Q: The target is a 3-hydroxyacyl-ACP dehydratase from Campylobacterota: MIDGLYMILKHDLEEIIIKLTNESHPIFQAHFPNNPILPGFALIDIMAKILNDSIINIHHSKFITHCLPNDILVCKIKTEKKKRNMKIFKNEKKVSEIIYESK

The starting minibinder is: NQALKIFRILMRIYLSQYFFIEDGFSENLDITVDSDDEEIDTSHLNPKQKRLFELFEERGEKVIEEKGDMTSDDLYEIQIEVYKEVEKEFQ

The predicted pose of the binder on its target:
């Protein structure tokens, strides 16, 4: 379902940068008519797919600001064993924090 | 059940965003979901919100019961179906 939802601009060990696609994508059309936003669980799904993680627990998630079509998001990643601590920024302001554990 | 626990976390994230949009769109959210949070309190929800919560929970639990797990695609499909059904019901 997330195919074509984002483009990877940078992928390093500690940093991922993506650009979200325009509002014509089915996920933006479904969330929500006239108010397209990225669902928070889609953000988690995107990061897990890029990192090739199989999530077994989501310890903490925080959503401070909506992620919108065409946004450029910078994800700063700290990894301890199988746990990812991610802070996601838009225009240098934090928009989300996600801590998950994988297999 | 690990799949059920993950599903409930993802459902809480979705519902919080949906309720926020229903109250009038704002760029600012204030959503925090922890893995050890209590069950969702539905007593303050309006009938449309309550119906969305009930359907989403029911269908997600059914998928996990039948398959033993839930994929991201299952989650998106349930979410899209439930949203459309509730919007049509409350037109």
């Amino acid at each position: 379902m997330i195919d074509g939802l984002y483009m990877i601009l940078k992928h390093d060990l500690e940093e991922i940068i993506i650009k979200l696609t325009n509002e014509s994508h089915p996920i933006f059309q479904a969330h929500f008519p006239n108010n397209p936003i990225l669902p928070g669980f889609a953000l988690i799904d995107i990061m897990a797919k890029i990192l090739n993680d199989s999530i077994i627990n989501i310890h903490h998630s925080k959503f401070i600001t909506h992620c919108l079509p065409n946004d450029i998001l910078v994800c700063k990643i700290k990894t301890e064993k199988k746990k990812r601590n991610m802070k996601i920024f838009k225009n240098e302001k934090k928009v989300s924090e996600i801590i998950y554990e994988s297999k | 059940n690990q799949a059920l626990k993950i599903f409930r976390i993802l459902m809480r994230i979705y519902l919080s965003q949906y309720f926020f949009i229903e109250d009038g769109f704002s760029e600012n959210l204030d959503i925090t979901v922890d893995s050890d949070d209590e069950e969702i309190d539905t007593s303050h929800l309006n009938p449309k919100q309550k119906r969305l919560f009930e359907l989403f929970e029911e269908r997600g639990e059914k998928v996990i019961e039948e398959k033993g797990d839930m994929t991201s695609d299952d989650l998106y499909e349930i979410q899209i179906e439930v949203y459309k059904e509730v919007e049509k019901e409350f037109q």

Where do they meet?

A: The binder's first and third helices cover target Phe32, Phe41 and their neighbors, while its strand pairs with the target's around Ser61 and Phe63. All structures and changes in binding here are computed, not measured.

Q: Binder Ser35 touches target His59 and bonds to its backbone; Asp74 has no steady contact. Would S35A with D74E give a stronger or weaker predicted binder?

A: Stronger, so both carry forward. Ala35 keeps the same contacts, suggesting the hydroxyl is dispensable, and Glu74 stays clear of the target. The contacts don't explain the gain.

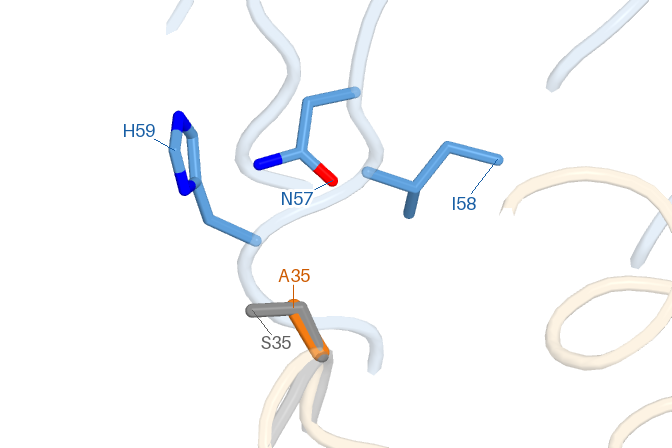
S35A beside target Asn57, Ile58 and His59, with the old side chain gray, the new orange and target residues blue. These views use one predicted model apiece and draw its polar contacts as dashes; a bond that most other predictions lack is treated as absent in the text.

Q: Ile13 packs against target Gly40 and Phe63, Glu27 bonds to His66's backbone, and Tyr83 rests on Phe32 and Pro33. How does predicted affinity respond to I13S, E27Y and Y83I?

A: It falls sharply, and no reliable pose emerges. Small, polar serine may suit that hydrophobic spot poorly, though any of the three could be responsible.

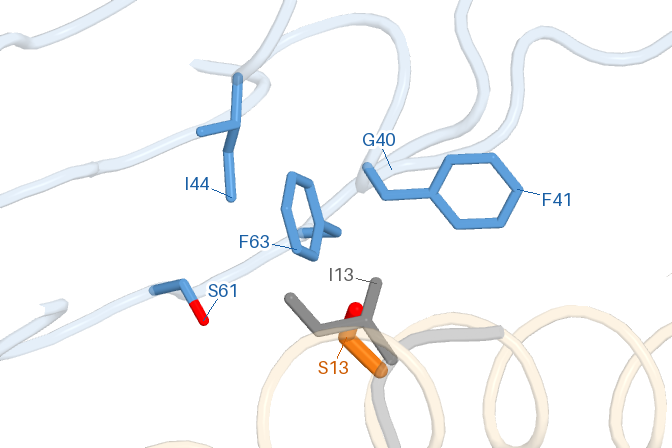
I13S near target Gly40, Phe41 and Phe63.

Q: Besides Ile13, Ser26 grazes target His66 and Leu75 packs against Phe41. Predicted gain, loss or no change from I13T, S26L and L75E?

A: A large loss. Leu26 reaches target Asn35, but Thr13 loses Gly40, Glu75 leaves Phe41, and binder Tyr76 loses its bond to Asp45. Polar replacements probably cover this hydrophobic surface badly.

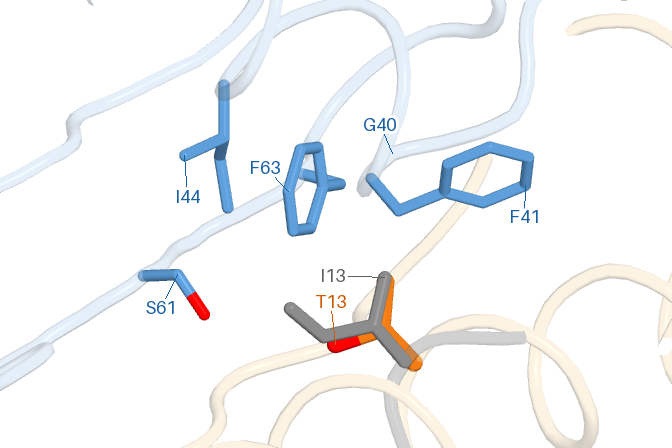
I13T near target Gly40, Phe41 and Phe63.

Q: Gln2 bonds to target Ile56's backbone, Asn28 brushes Ile64 and Thr65, and Leu29 lies along Phe63 to His66. Is the Q2R, N28A, L29K variant modelled as tighter or looser than the best design so far?

A: Neither. Arg2 loses the bond, Ala28 stays peripheral, and Lys29 hardly meets the target. A new salt bridge from binder Asp30 to target Lys62 may compensate.

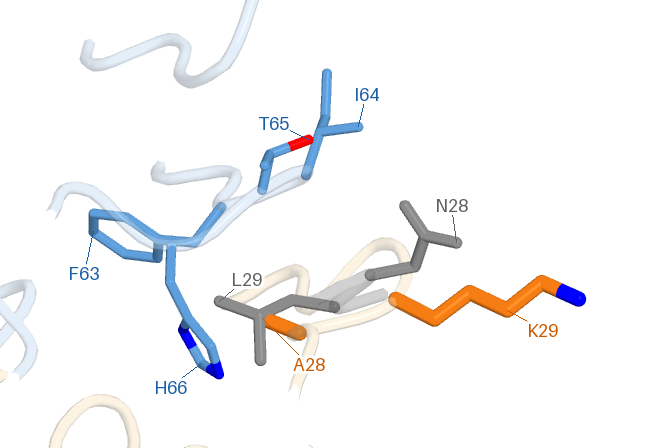
L29K and N28A beside target Phe63 to His66.

Q: Tyr14 contacts target His31, Phe32 and Phe41; Val33 pairs with Ser61's backbone. Do Y14H and V33Y raise, lower or preserve predicted binding?

A: They lower it greatly. Tyr33 keeps the pairing and adds a bond to target His60, but His14 loses His31. A smaller, more polar ring may fill that aromatic cluster less well, or tyrosine may crowd the strand.

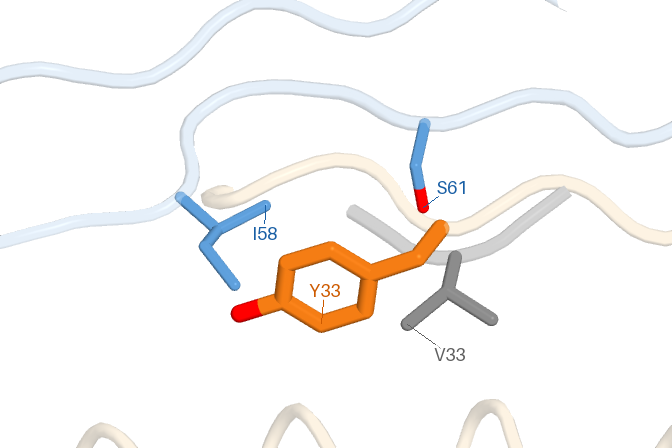
V33Y near target Ile58 and Ser61.

Q: Tyr18, like Tyr14, leans on target Phe32. Would Y14F with Y18F be expected to bind more strongly or weakly?

A: About the same. Both rings stay on Phe32, although Phe14 loses target Phe41. The hydroxyls seem to matter little.

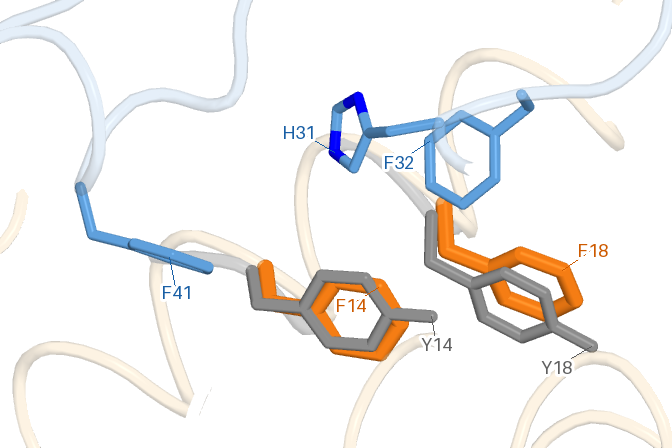
Y14F and Y18F with target His31, Phe32 and Phe41.

Q: Tyr76 packs against target Met1, Ile2, Ile27, Phe41 and Ala42 and hydrogen-bonds to Asp45. What happens to predicted affinity with Y76Q, plus I13T and E27R at the Phe63 and His66 contacts?

A: It drops steeply, leaving no trustworthy pose. Stripping hydrophobic bulk from both helices is a plausible cause.

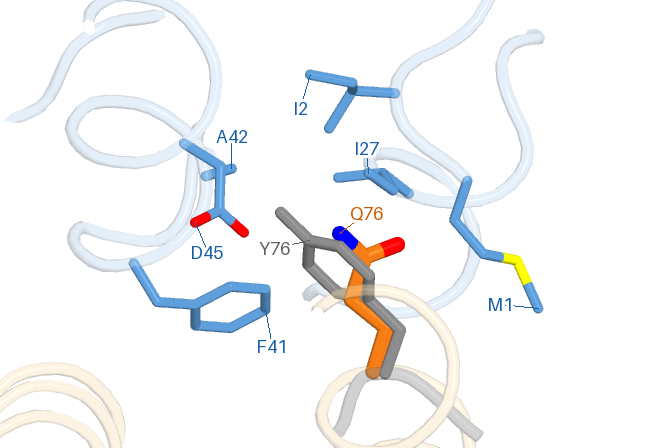
Y76Q among target Met1, Ile2, Ile27, Phe41, Ala42 and Asp45.

Q: Gln17 bonds to the backbone of target Leu38 and Gly40, Ile6 touches Ile56, and Phe25 now lacks a steady contact. Computed gain, loss or no change from I6V, Q17V and F25E?

A: Loss. Val6 retains Ile56 and Glu25 stays unengaged. Val17 has no amide to make those bonds, which is the likeliest cost.

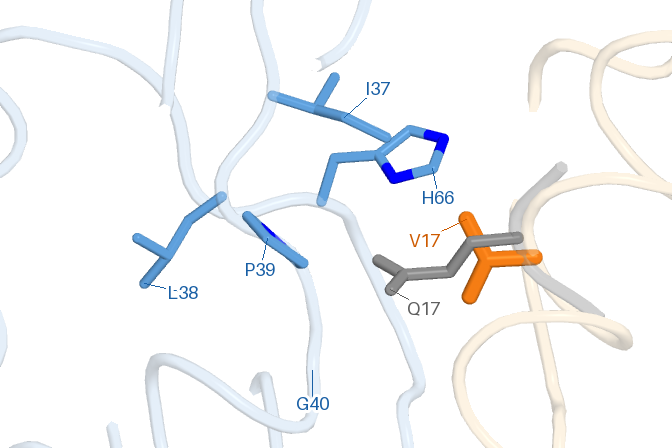
Q17V beside target Ile37 to Gly40 and His66.

Q: Tyr18 sits on target Phe32, and Tyr76 bonds to Asp45. Is the Y18M, Y76L variant predicted to be tighter or looser?

A: Looser. Met18 only skims Phe32, while Leu76 keeps most of the packing but cannot bond to Asp45. Either loss could matter.

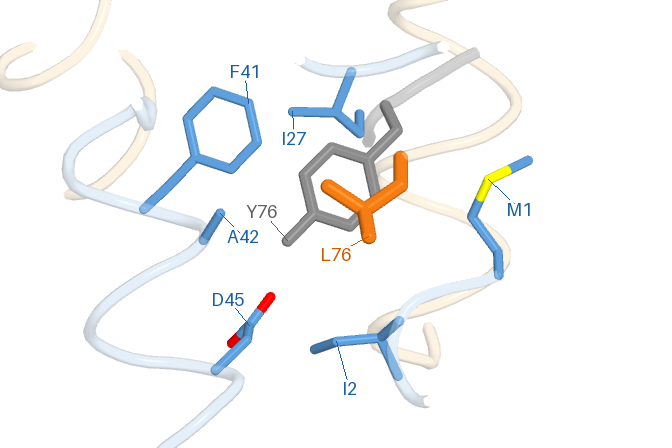
Y76L among target Met1, Ile2, Phe41 and Asp45.

Q: With Tyr18 on target Phe32 and Leu75 on Phe41, do Y18F and L75M raise, lower or preserve modelled binding?

A: They lower it, though both contacts persist. Y18F was tolerated alongside Y14F, so suspicion falls on the flexible methionine, without proof.

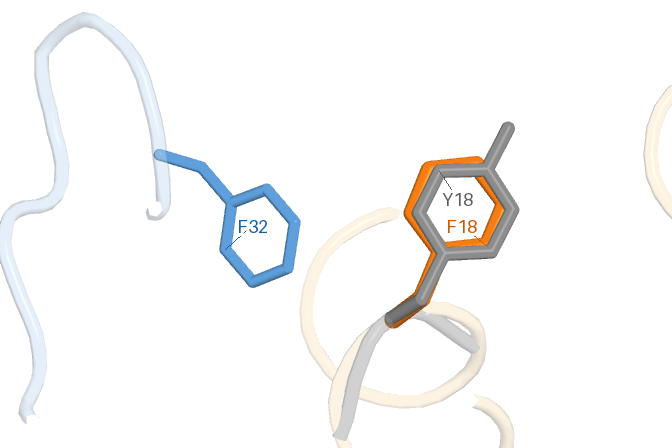
Y18F beside target Phe32.

Q: Asn1 has no steady contact, Ile6 meets target Ile56, and Ser26 grazes His66. Would N1S, I6V and S26V make a stronger or weaker predicted binder?

A: Stronger, and this becomes the best design so far. Ser1 remains free, Val6 adds target Ile55, and Val26 brushes Asn35 and Ile37. Binder Lys5 reaches Asn57, and Gln17 gains a bond to His66. Several small adjustments may add up.

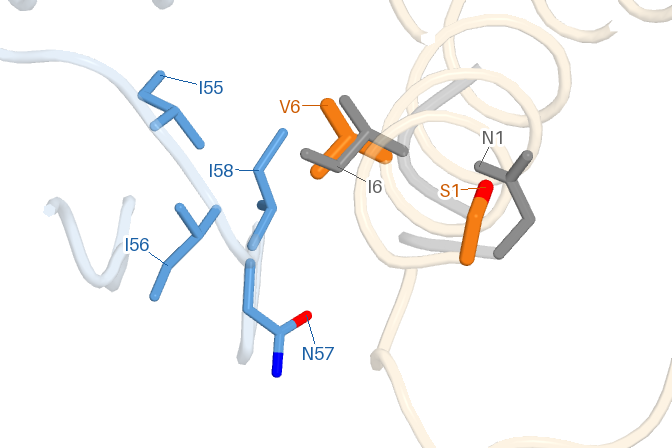
I6V and N1S near target Ile55 to Ile58.

Q: Gln2 touches target Ile56, Ile21 spans Phe32, Asn35, Ile37 and His66, and Phe25's backbone bonds to His66. How does predicted affinity change with Q2K, I21V and F25N?

A: It holds steady. Lys2 drifts from Ile56 and Val21 keeps only Phe32, but Asn25 preserves the backbone bond. Binder Gln17 and Val26 pick up Ile37 and Asn35, perhaps covering for the shorter valine.

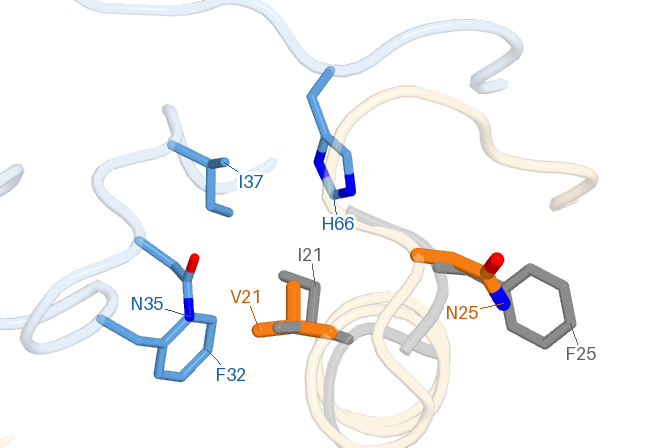
I21V and F25N near target Phe32, Asn35, Ile37 and His66.

Q: Thr32 lightly touches target His60 to Lys62. Predicted gain, loss or no change from T32E, with Q2K and I21V again?

A: Loss. Lys2 and Val21 behave as before, and Glu32 gains a bond to target His60, so contacts explain little. Glutamate may support the strand less well than threonine, though F25N is also absent.

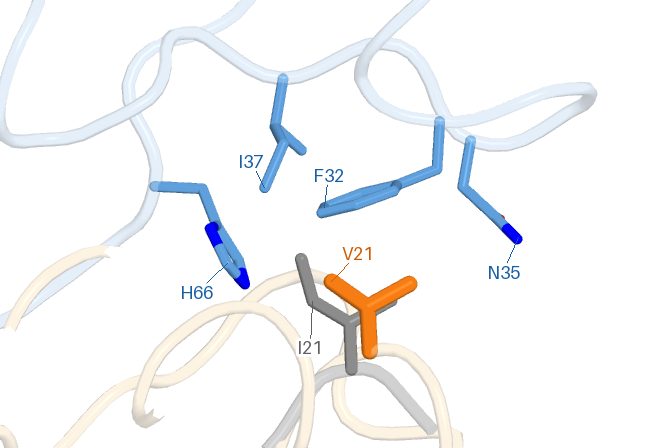
I21V near target Phe32, Asn35, Ile37 and His66.

Q: Tyr18 contacts target Phe32, Glu77 grazes Met1, and Tyr83 rests on Pro33. Is the Y18W, E77I, Y83W variant expected to be tighter or looser?

A: Looser. Trp18 adds target Pro33, Ile77 settles on Met1 and Trp83 adds Ala30, yet binder Gln79 loses packing with His31. The extra bulk may disturb the fit.

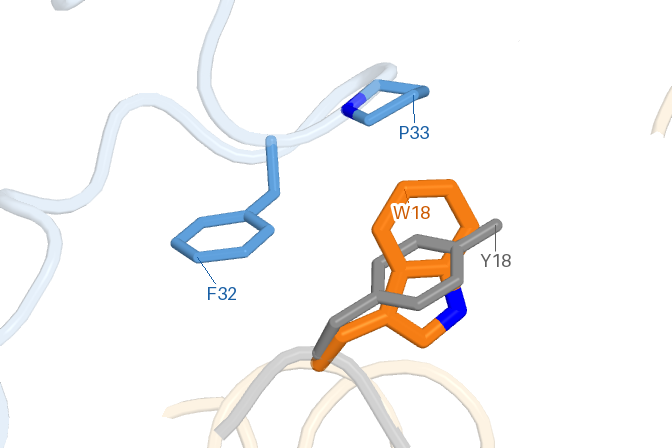
Y18W beside target Phe32 and Pro33.

Q: Val26 brushes target Asn35, Ile37 and His66, Leu75 contacts Phe41, and Ile80 touches Ala30. Do V26T, L75F and I80A raise, lower or preserve predicted binding?

A: They raise it, and all are kept. Thr26 sits much as valine did, Ala80 lets go of Ala30, and binder Tyr18 gains Pro33. Phe75 may cover target Phe41 better, ring against ring, but its effect isn't isolated.

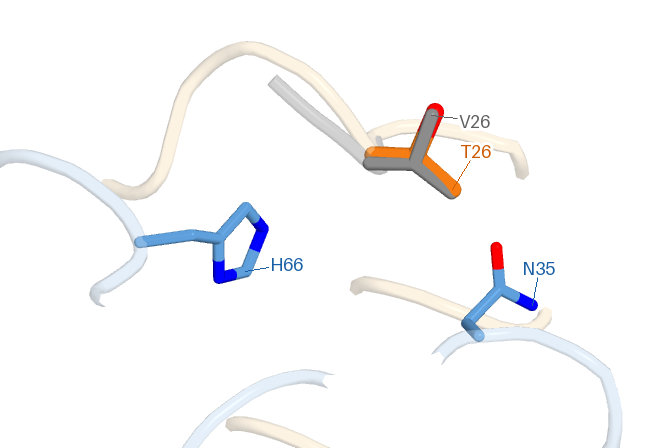
V26T near target Asn35 and His66.

Q: Lys5 touches target Asn57, and Ile13 sits against Gly40 and Phe63. Would K5M with I13M be modelled as stronger or weaker?

A: Weaker. Met5 loses Asn57. Met13 reaches target Phe41, Ile44 and Ile58, but binder Val6, Leu10 and Tyr14 each lose packing, so the longer side chain may displace its neighbors.

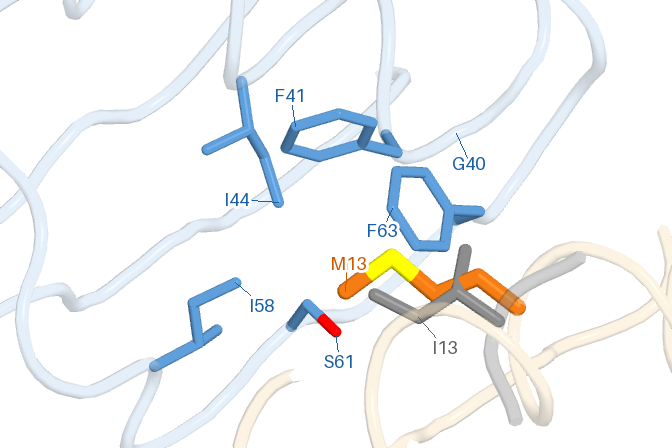
I13M among target Gly40, Phe41, Ile44, Ile58 and Phe63.

Q: Gln17 still bonds to target Leu38 and Gly40, and Ile31 pairs with and packs against Phe63. What do Q17T and I31M do to predicted affinity?

A: It falls a long way. Met31 keeps its contacts, but Thr17 loses those bonds. Like valine, it is probably too short to replace glutamine.

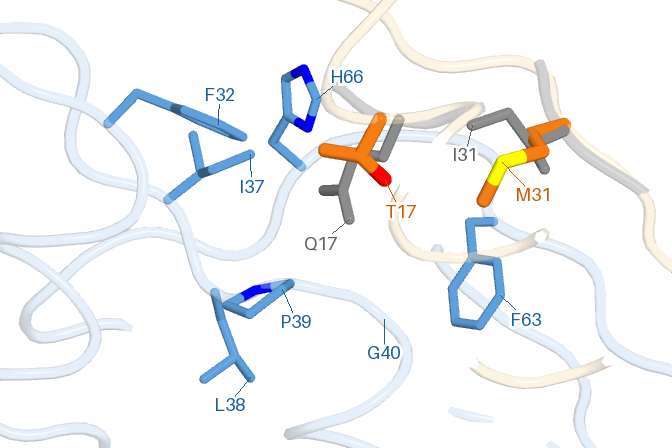
Q17T and I31M near target Leu38, Gly40 and Phe63.

Q: Which design is best overall?

A: The one carrying N1S, I6V, S26T, S35A, D74E, L75F and I80A, predicted to bind far better than the start: SQALKVFRILMRIYLSQYFFIEDGFTENLDITVDADDEEIDTSHLNPKQKRLFELFEERGEKVIEEKGDMTSDEFYEIQAEVYKEVEKEFQ

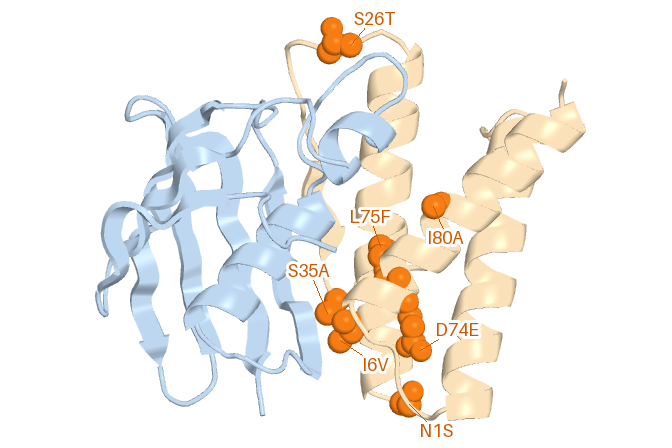
The final complex, with the target pale blue, the binder pale orange and changed side chains as orange spheres.

Q: What does this target want from a binder?

A: The predictions favor isoleucine at binder position 13 against target Gly40 and Phe63, and glutamine at 17 to reach the backbone of Leu38 and Gly40. They favor tyrosine or phenylalanine at 14 and 18 around target Phe32, phenylalanine or leucine at 75 on Phe41, and tyrosine at 76, combining packing with a bond to Asp45. Binder positions 31, 33 and 35 supply backbone pairing with target Phe63, Ser61 and His59.

Since mutations came in groups, individual credit is uncertain. Still, the predictions argue against polar replacements at 13, 75 and 76, short side chains at 17, and bulk added merely to make more contacts.